# Fitting a minibinder to a SnoaL-like domain

How can a protein grip a surface where a few greasy side chains lie among many polar and charged ones? Burying nonpolar atoms is favorable, but polar groups that lose their water need new partners. That is the problem this SnoaL-like domain-containing protein poses for a 71-residue minibinder. Every structure and outcome here is computed, not measured.

Target: MTVEKLNRQRVLHLLDTIAADDLEAALSCCTDDVDFLTHAPIDVLPHMGPRHGKQELREFWRTVQARYSETRYQVPQIVAEGDTVAAYLRVFFKKRSNERIIQVDMAVFYTFRGGQVAQIREIIDSYDLVQQVLEREIGPLIAGAGVEGV

Starting binder: MDKREVRRLVAAIKDDEEALELWERLRRETPGSSALANVFWDSLARREAEDPNWVEADDRGSEFYRRRRRR

A model of the two together, with the target as the first chain:
């Protein structure tokens, strides 16, 4: 109960450090062997594959920083049970390439070990994300391709 | 409140409730200070990592983990 309140605050702090582009502070919230996975289409977004350990996670977050000039979070819902925190996030990224704002809704599960994040699992609306990143609508393409025949 | 004071206060925490109270105090007294927030959470995590199985007694004088194990 009290530890669950602390773990929610730890997640909120982690998000603040990422939004501030303070990657070393963000990494200090994690275990050395932190395990990170975002469920995204890596054939379109190759930088979004799994990451193991702080060094790989650092490289991932640097790639995000290189693509986006601002990151902001809203946390409409956050709950904790035992060593797990689950959060509904609304994330806003500003693209460096053309200043457009991408809004991504995601569910994220954080697993704690000894007051540090040991596992992060992000589940994203991949359809919506790809449309925003590519700046193209997928619906017309799918309709023409015969979705039932895929 | 400065970084040295935050470290000292985190070192004196006896349980989760004191940690949460200190965090709430820090947010109130130094709103918007990312530097002090970083020091708080880093210091707390270091204590937990150095002795994660440390809690042996469930009394008010126990260190962070010892109090929790005896409840």
């Amino acid at each position: 109960m009290t530890v669950e309140k602390l773990n929610r605050q730890r997640v909120l702090h982690l998000l603040d450090t990422i939004a501030a582009d303070d990657l070393e502070a963000a990494l200090s919230c994690c275990t050395d062997d932190v395990d990170f996975l975002t469920h995204a289409p890596i054939d379109v977004l190759p930088h979004m594959g799994p990451r193991h350990g702080k060094q790989e996670l650092r490289e991932f977050w640097r790639t995000v920083q290189a693509r986006y000039s601002e990151t902001r979070y809203q946390v409409p819902q956050i709950v904790a049970e035992g060593d797990t925190v689950a959060a509904y996030l609304r994330v806003f990224f500003k693209k460096r390439s053309n200043e457009r704002i991408i809004q991504v809704d995601m569910a994220v599960f954080y697993t704690f070990r000894g007051g540090q994040v040991a596992q992060i699992r992000e589940i994203i609306d991949s359809y919506d994300l790809v449309q925003q990143v590519l700046e193209r609508e997928i619906g017309p393409l799918i309709a023409g391709a015969g979705v039932e025949g895929v | 409140m400065d970084k040295r004071e935050v470290r000292r206060l985190v070192a004196a925490i006896k349980d989760d409730e004191e940690a949460l109270e200190l965090w709430e105090r820090l947010r109130r007294e130094t709103p918007g200070s990312s530097a002090l927030a970083n020091v708080f959470w880093d210091s707390l995590a270091r204590r937990e990592a150095e002795d994660p199985n440390w809690v042996e007694a469930d009394d008010r004088g126990s260190e962070f983990y010892r109090r929790r194990r005896r409840r």

All mutations are in the binder. Each mutant is built from, and compared with, the working design, the best one so far.

## 1. L44→F

L44, in the binder's third helix, grazes target R10. Does L44→F help or hurt?

Prediction: It hurts, and no convincing pose emerges. A rigid ring may fit poorly here, though so faint a contact explains little.

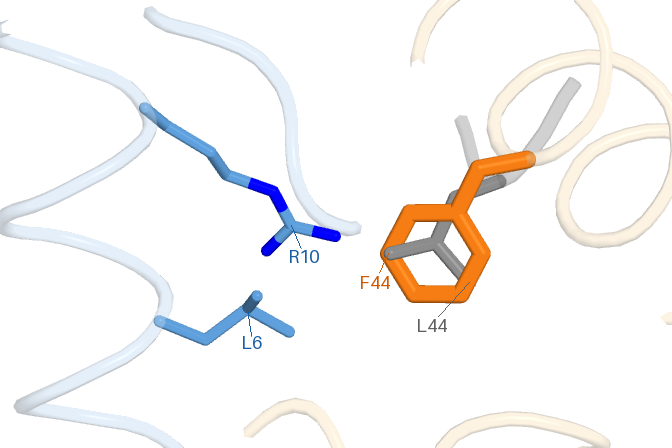
L44→F near target L6 and R10, with the old side chain gray, the new one orange and target residues blue. Only one of the repeated predictions is pictured each time, with dashes for its possible hydrogen bonds; the discussion ignores those that don't recur across predictions.

## 2. A19→T + W41→H

A19, in helix 2, touches target L6, while W41, in helix 3, covers target L6, Q9, R10 and H13. Should we worry about this pair?

Prediction: Yes, binding should worsen sharply, with no reliable placement. Both mutations add polarity where nonpolar surface meets the target, so either could be responsible.

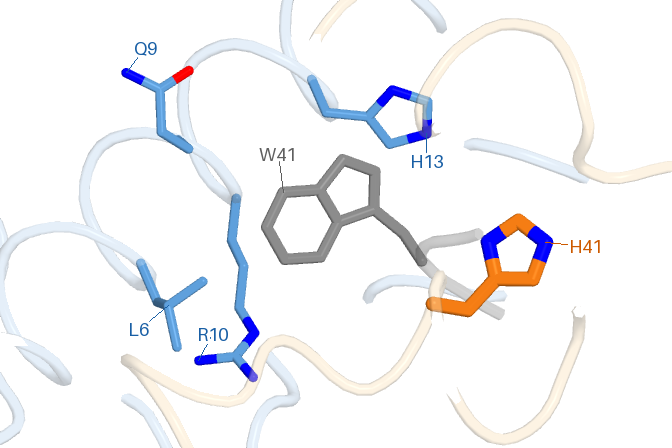
W41→H, overlaid on the earlier pose, with target L6, Q9, R10 and H13.

## 3. W23→Q + L44→Q

W23, in helix 2, rests against target Q9 and hydrogen-bonds to it; L44 skims target R10. Does this mutant lose affinity?

Prediction: Yes, much affinity is lost, and the pose becomes uncertain. Glutamine can hydrogen-bond, but probably cannot replace the broad ring or the greasy leucine.

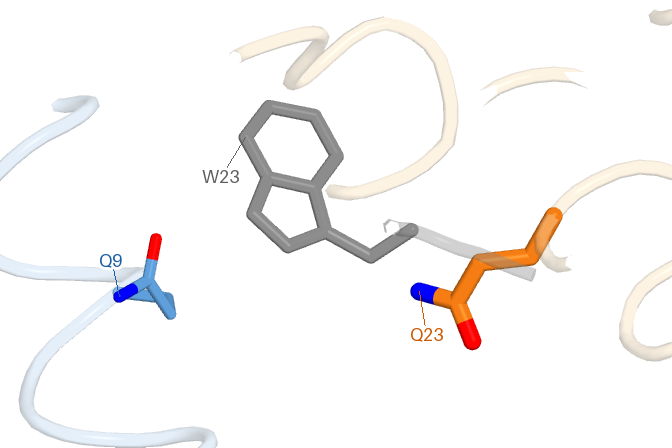
W23→Q, overlaid on the earlier pose, with target Q9.

## 4. N38→L + L44→Y

N38, in helix 3, hydrogen-bonds to target H13 and D22, and L44 lies at the fringe of target R10. Do these replacements help or hurt?

Prediction: They hurt badly, leaving no dependable pose. Leucine cannot make those side-chain hydrogen bonds, and tyrosine may repeat the ring problem at 44.

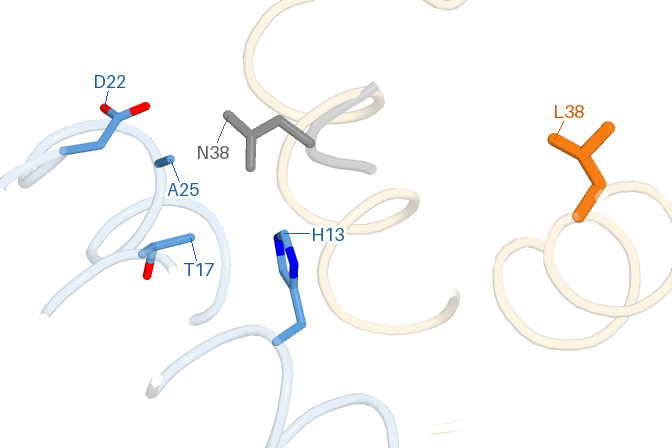
N38→L, overlaid on the earlier pose, with target H13, T17, D22 and A25.

## 5. N38→S + W41→F

Here we shrink both N38, the partner of target H13 and D22, and W41, the ring spanning target L6 to H13. Might that wreck binding?

Prediction: No, it should enhance it, and this becomes the working design.

S38 gives up target D22 but makes two hydrogen bonds to target H13, one involving backbone. F41 keeps target Q9, R10 and H13 while releasing L6. As the binder shifts, its A37 meets target H13, and its E17 and A19 lose their contacts. Smaller side chains may let helix 3 settle better, though their contributions are not separated here.

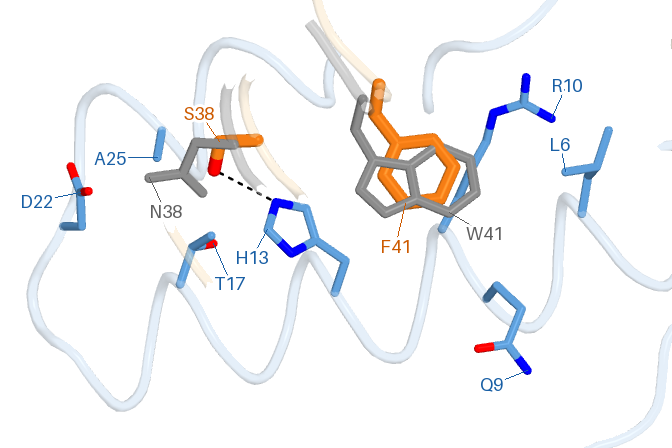
W41→F + N38→S with target L6, Q9, R10, H13, T17, D22 and A25.

## 6. F41→W + E56→D

F41 lies against target Q9, R10 and H13; E56, in a loop, has no lasting contact. Does this mutant lose affinity?

Prediction: No, affinity is roughly preserved, and the working design stays.

In a shifted pose, binder W41 and A19 regain target L6, and binder D58 meets target M1. However, binder A37 leaves target H13, and binder E48 loses its hydrogen bond to the target G115 backbone. Gains and losses may cancel.

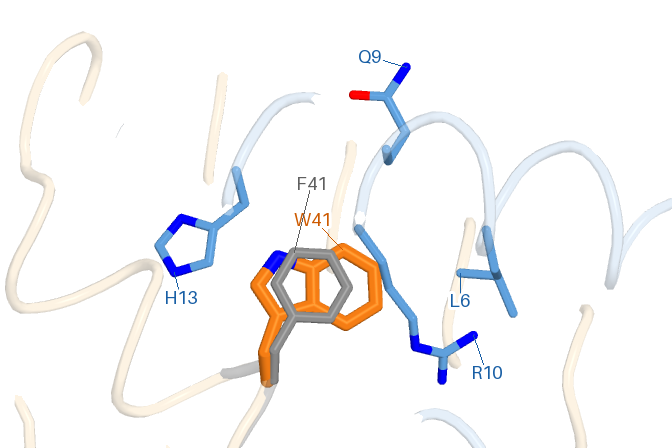
F41→W with target L6, Q9, R10 and H13.

## 7. G61→N

G61 sits in a binder loop without a steady target partner. Does asparagine help or hurt?

Prediction: Neither, so we keep glycine. The pose shifts, but N61 finds no partner either, which may explain the indifference.

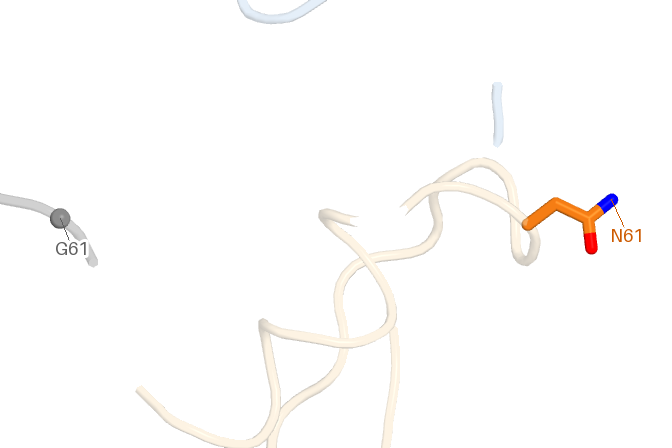
G61→N, with the old binder overlaid on the new pose and no target residue close enough to draw.

## 8. L20→Q + F41→L

L20, in helix 2, nestles against target T2, K5 and L6, while F41 covers target Q9, R10 and H13. Is there cause for concern?

Prediction: Yes, binding should suffer greatly, and no trustworthy pose remains. Glutamine is polar and leucine lacks a flat face, so both packing patches may weaken.

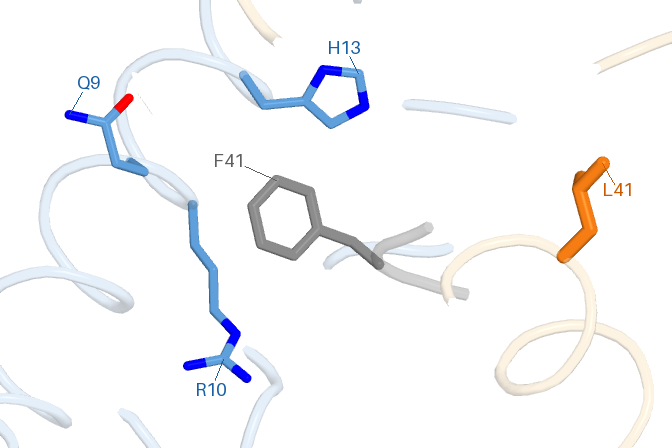
F41→L, overlaid on the earlier pose, with target Q9, R10 and H13.

## 9. E48→K + G61→W

E48, in helix 3, forms a salt bridge with target R10 and a hydrogen bond to the target G115 backbone. G61 has no steady contact. Is affinity lost?

Prediction: Yes, heavily, and the binder has no clear placement. Lysine facing arginine plausibly causes repulsion, although tryptophan could also disturb the loop.

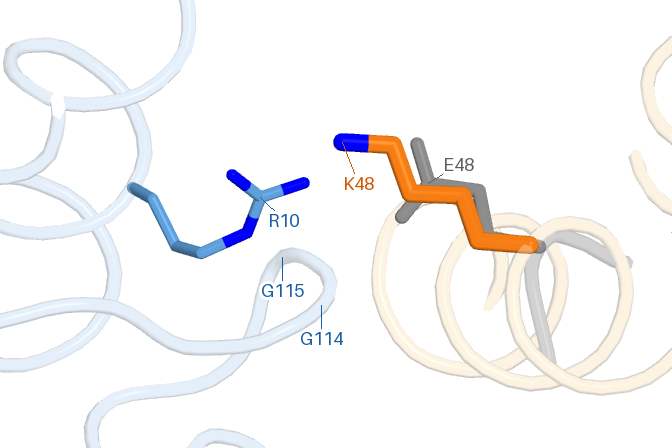
E48→K with target R10, G114 and G115.

## 10. V6→I + F41→W

Binder V6, in helix 1, makes no regular target contact; F41 meets target Q9, R10 and H13. Does this combination help or hurt?

Prediction: It hurts severely.

The pose shifts: binder W41 and L44 reach target L6, binder E48 presses on target G114, and binder A37 leaves target H13. These contacts hardly explain such a drop. I6 still has no steady target contact, but might alter the binder's own packing.

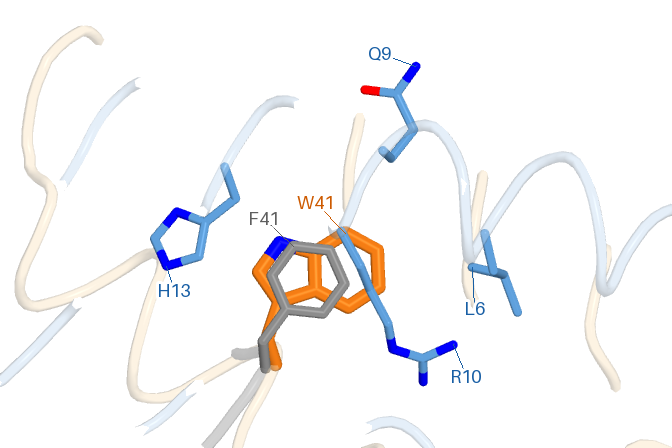
F41→W with target L6, Q9, R10 and H13.

## 11. W23→T + R67→K

W23 both covers and hydrogen-bonds to target Q9, whereas R67, in helix 4, has no persistent partner. Should we fear for binding?

Prediction: Yes, it should weaken drastically, with no credible pose. Both mutants lacking W23 fare badly, suggesting that its ring matters, though neither isolates it.

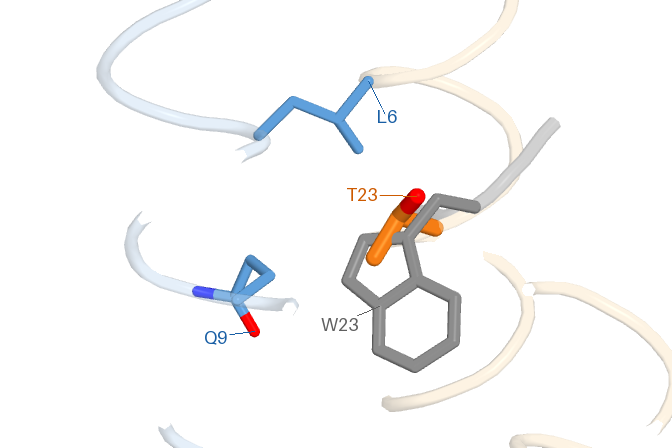
W23→T with target L6 and Q9.

## 12. E48→Q + Y65→N

E48 pairs with target R10 and the G115 backbone, and Y65, in helix 4, brushes target D83 and T111. Does this mutant lose affinity?

Prediction: No, it gains affinity, and both mutations enter the working design.

In the adjusted pose, Q48 hydrogen-bonds to target R10 but releases G115, and N65 has no steady contact. The salt bridge appears dispensable. A neutral amide may be cheaper to strip of water, or removing tyrosine may free helix 4.

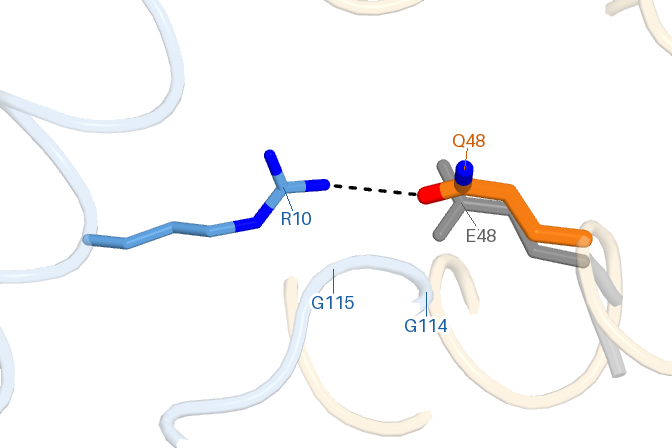
E48→Q with target R10, G114 and G115.

## 13. L20→W

L20 lies against T2, K5 and L6 on the target's first helix. Does tryptophan help or hurt?

Prediction: It helps, and W20 joins the working design.

The ring keeps all three partners and adds target Q9. As the binder repositions, its A57 meets target V3, its D58 forms a backbone-to-backbone hydrogen bond with target D83, and its F64 reaches target Q119. This single mutation earns the credit, probably through broader packing and a pose that engages more of the binder.

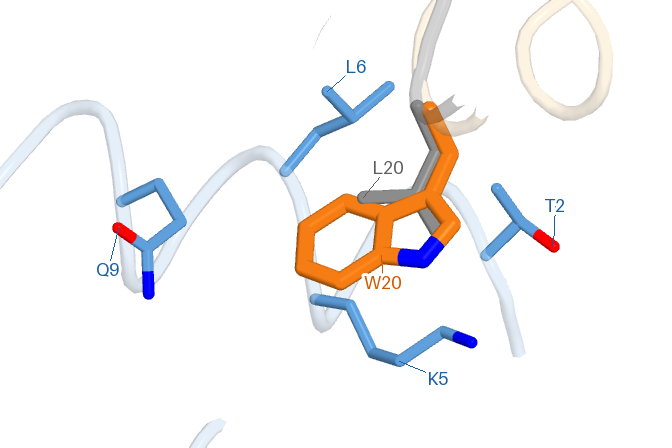
L20→W with target T2, K5, L6 and Q9.

## 14. D42→I + E56→Q

D42, in helix 3, just reaches target S28, and loop residue E56 now skims target G114. Could replacing them ruin binding?

Prediction: Yes, binding should deteriorate greatly, and no firm pose is found. Such light contacts do not explain it. Losing two negative charges might matter.

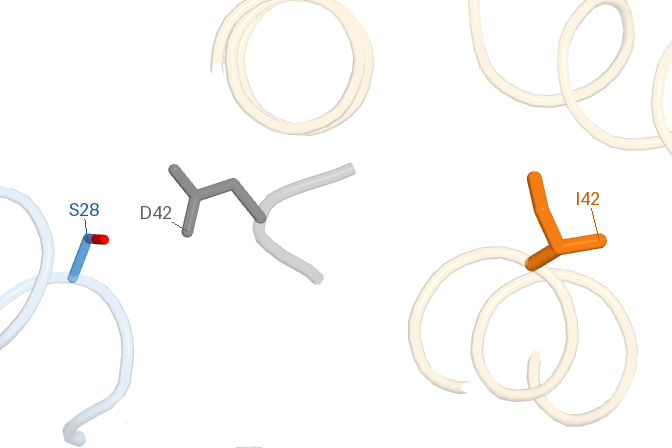
D42→I, overlaid on the earlier pose, with target S28.

## 15. L44→Q + E56→H

L44 and E56 make only glancing contact with target R10 and G114, respectively. Does this mutant lose affinity?

Prediction: Yes, a great deal.

Q44 leans on target L6, and H56 still grazes target G114. Binder D16 leaves target L6, binder S38 loses its backbone hydrogen bond with target H13, and binder Q48 releases target R10. Leucine may help seat helix 3, although H56 could share the blame.

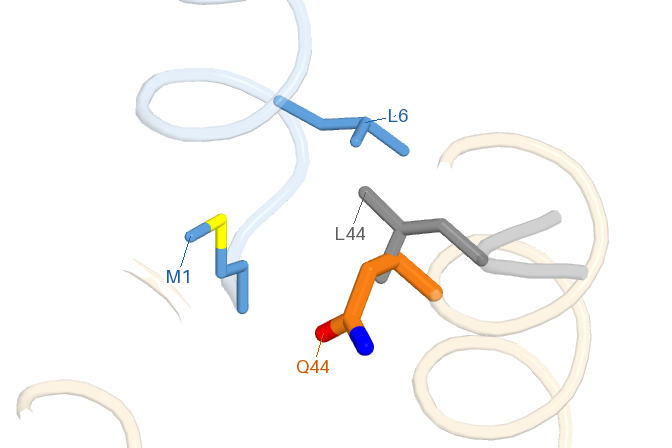
L44→Q, with the old binder overlaid on the new pose, near target M1 and L6.

## 16. F41→W

F41 still covers target Q9, R10 and H13. Does tryptophan alone help or hurt?

Prediction: It hurts, so phenylalanine stays.

W41 adds target L6, but the binder shifts. It loses the backbone hydrogen bonds from its S38 and D58 to target H13 and D83, and its F64 leaves target Q119. The larger ring seems to displace other contacts, at a cost that depends on context, since mutant 6 tolerates it.

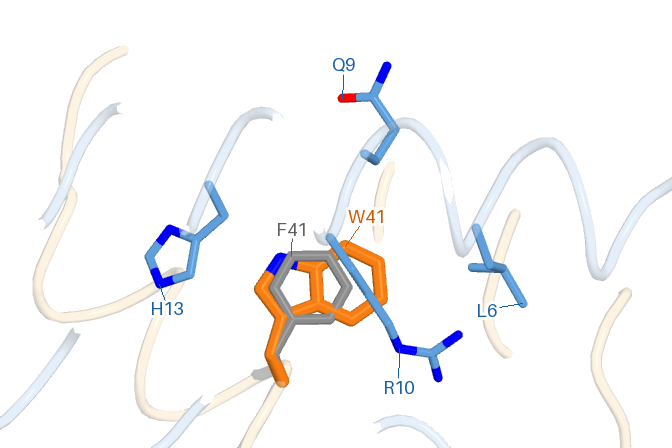
F41→W with target L6, Q9, R10 and H13.

## What this target wants

Mutant 13 is the best overall, carrying L20→W + N38→S + W41→F + E48→Q + Y65→N. Its interface is confidently modelled, and it is predicted to bind far better than the starting binder.

Final binder: MDKREVRRLVAAIKDDEEAWELWERLRRETPGSSALASVFFDSLARRQAEDPNWVEADDRGSEFNRRRRRR

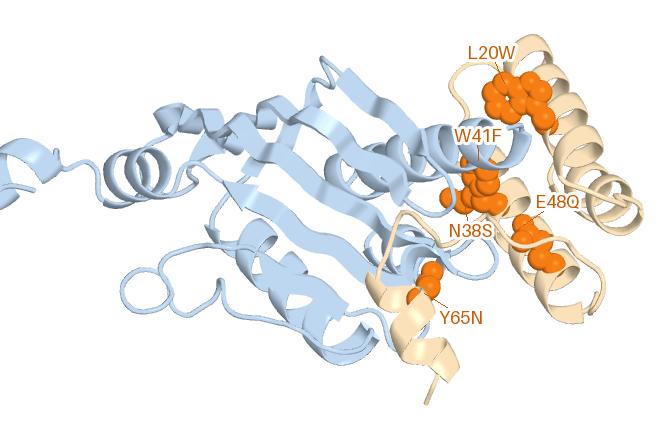
The final complex, with the target pale blue, the binder pale orange and side chains that differ from the start as orange spheres.

The predictions favor aromatic rings along the target's first helix: binder W20 over target T2, K5, L6 and Q9, binder W23 on target Q9, and binder F41 across target Q9, R10 and H13. Beside them, they favor neutral hydrogen bonders, a small serine at 38 for target H13 and glutamine at 48 for target R10.

The binder's loop and fourth helix supply a second patch. In the final model, binder D58 and N65 hydrogen-bond to target D83, with N65 also reaching the target F112 backbone. Binder F64 rests on target A118 and Q119, and binder R68 forms a salt bridge with target D33, despite lying near the like charge of target R113.

The predictions discourage polar replacements for the binder's packing residues, leucine at 38, a positive charge facing target R10, and replacing binder L44 or D42, though most of that evidence comes from paired mutations. They favor matching each ring to its position: tryptophan at 20, but the smaller phenylalanine at 41.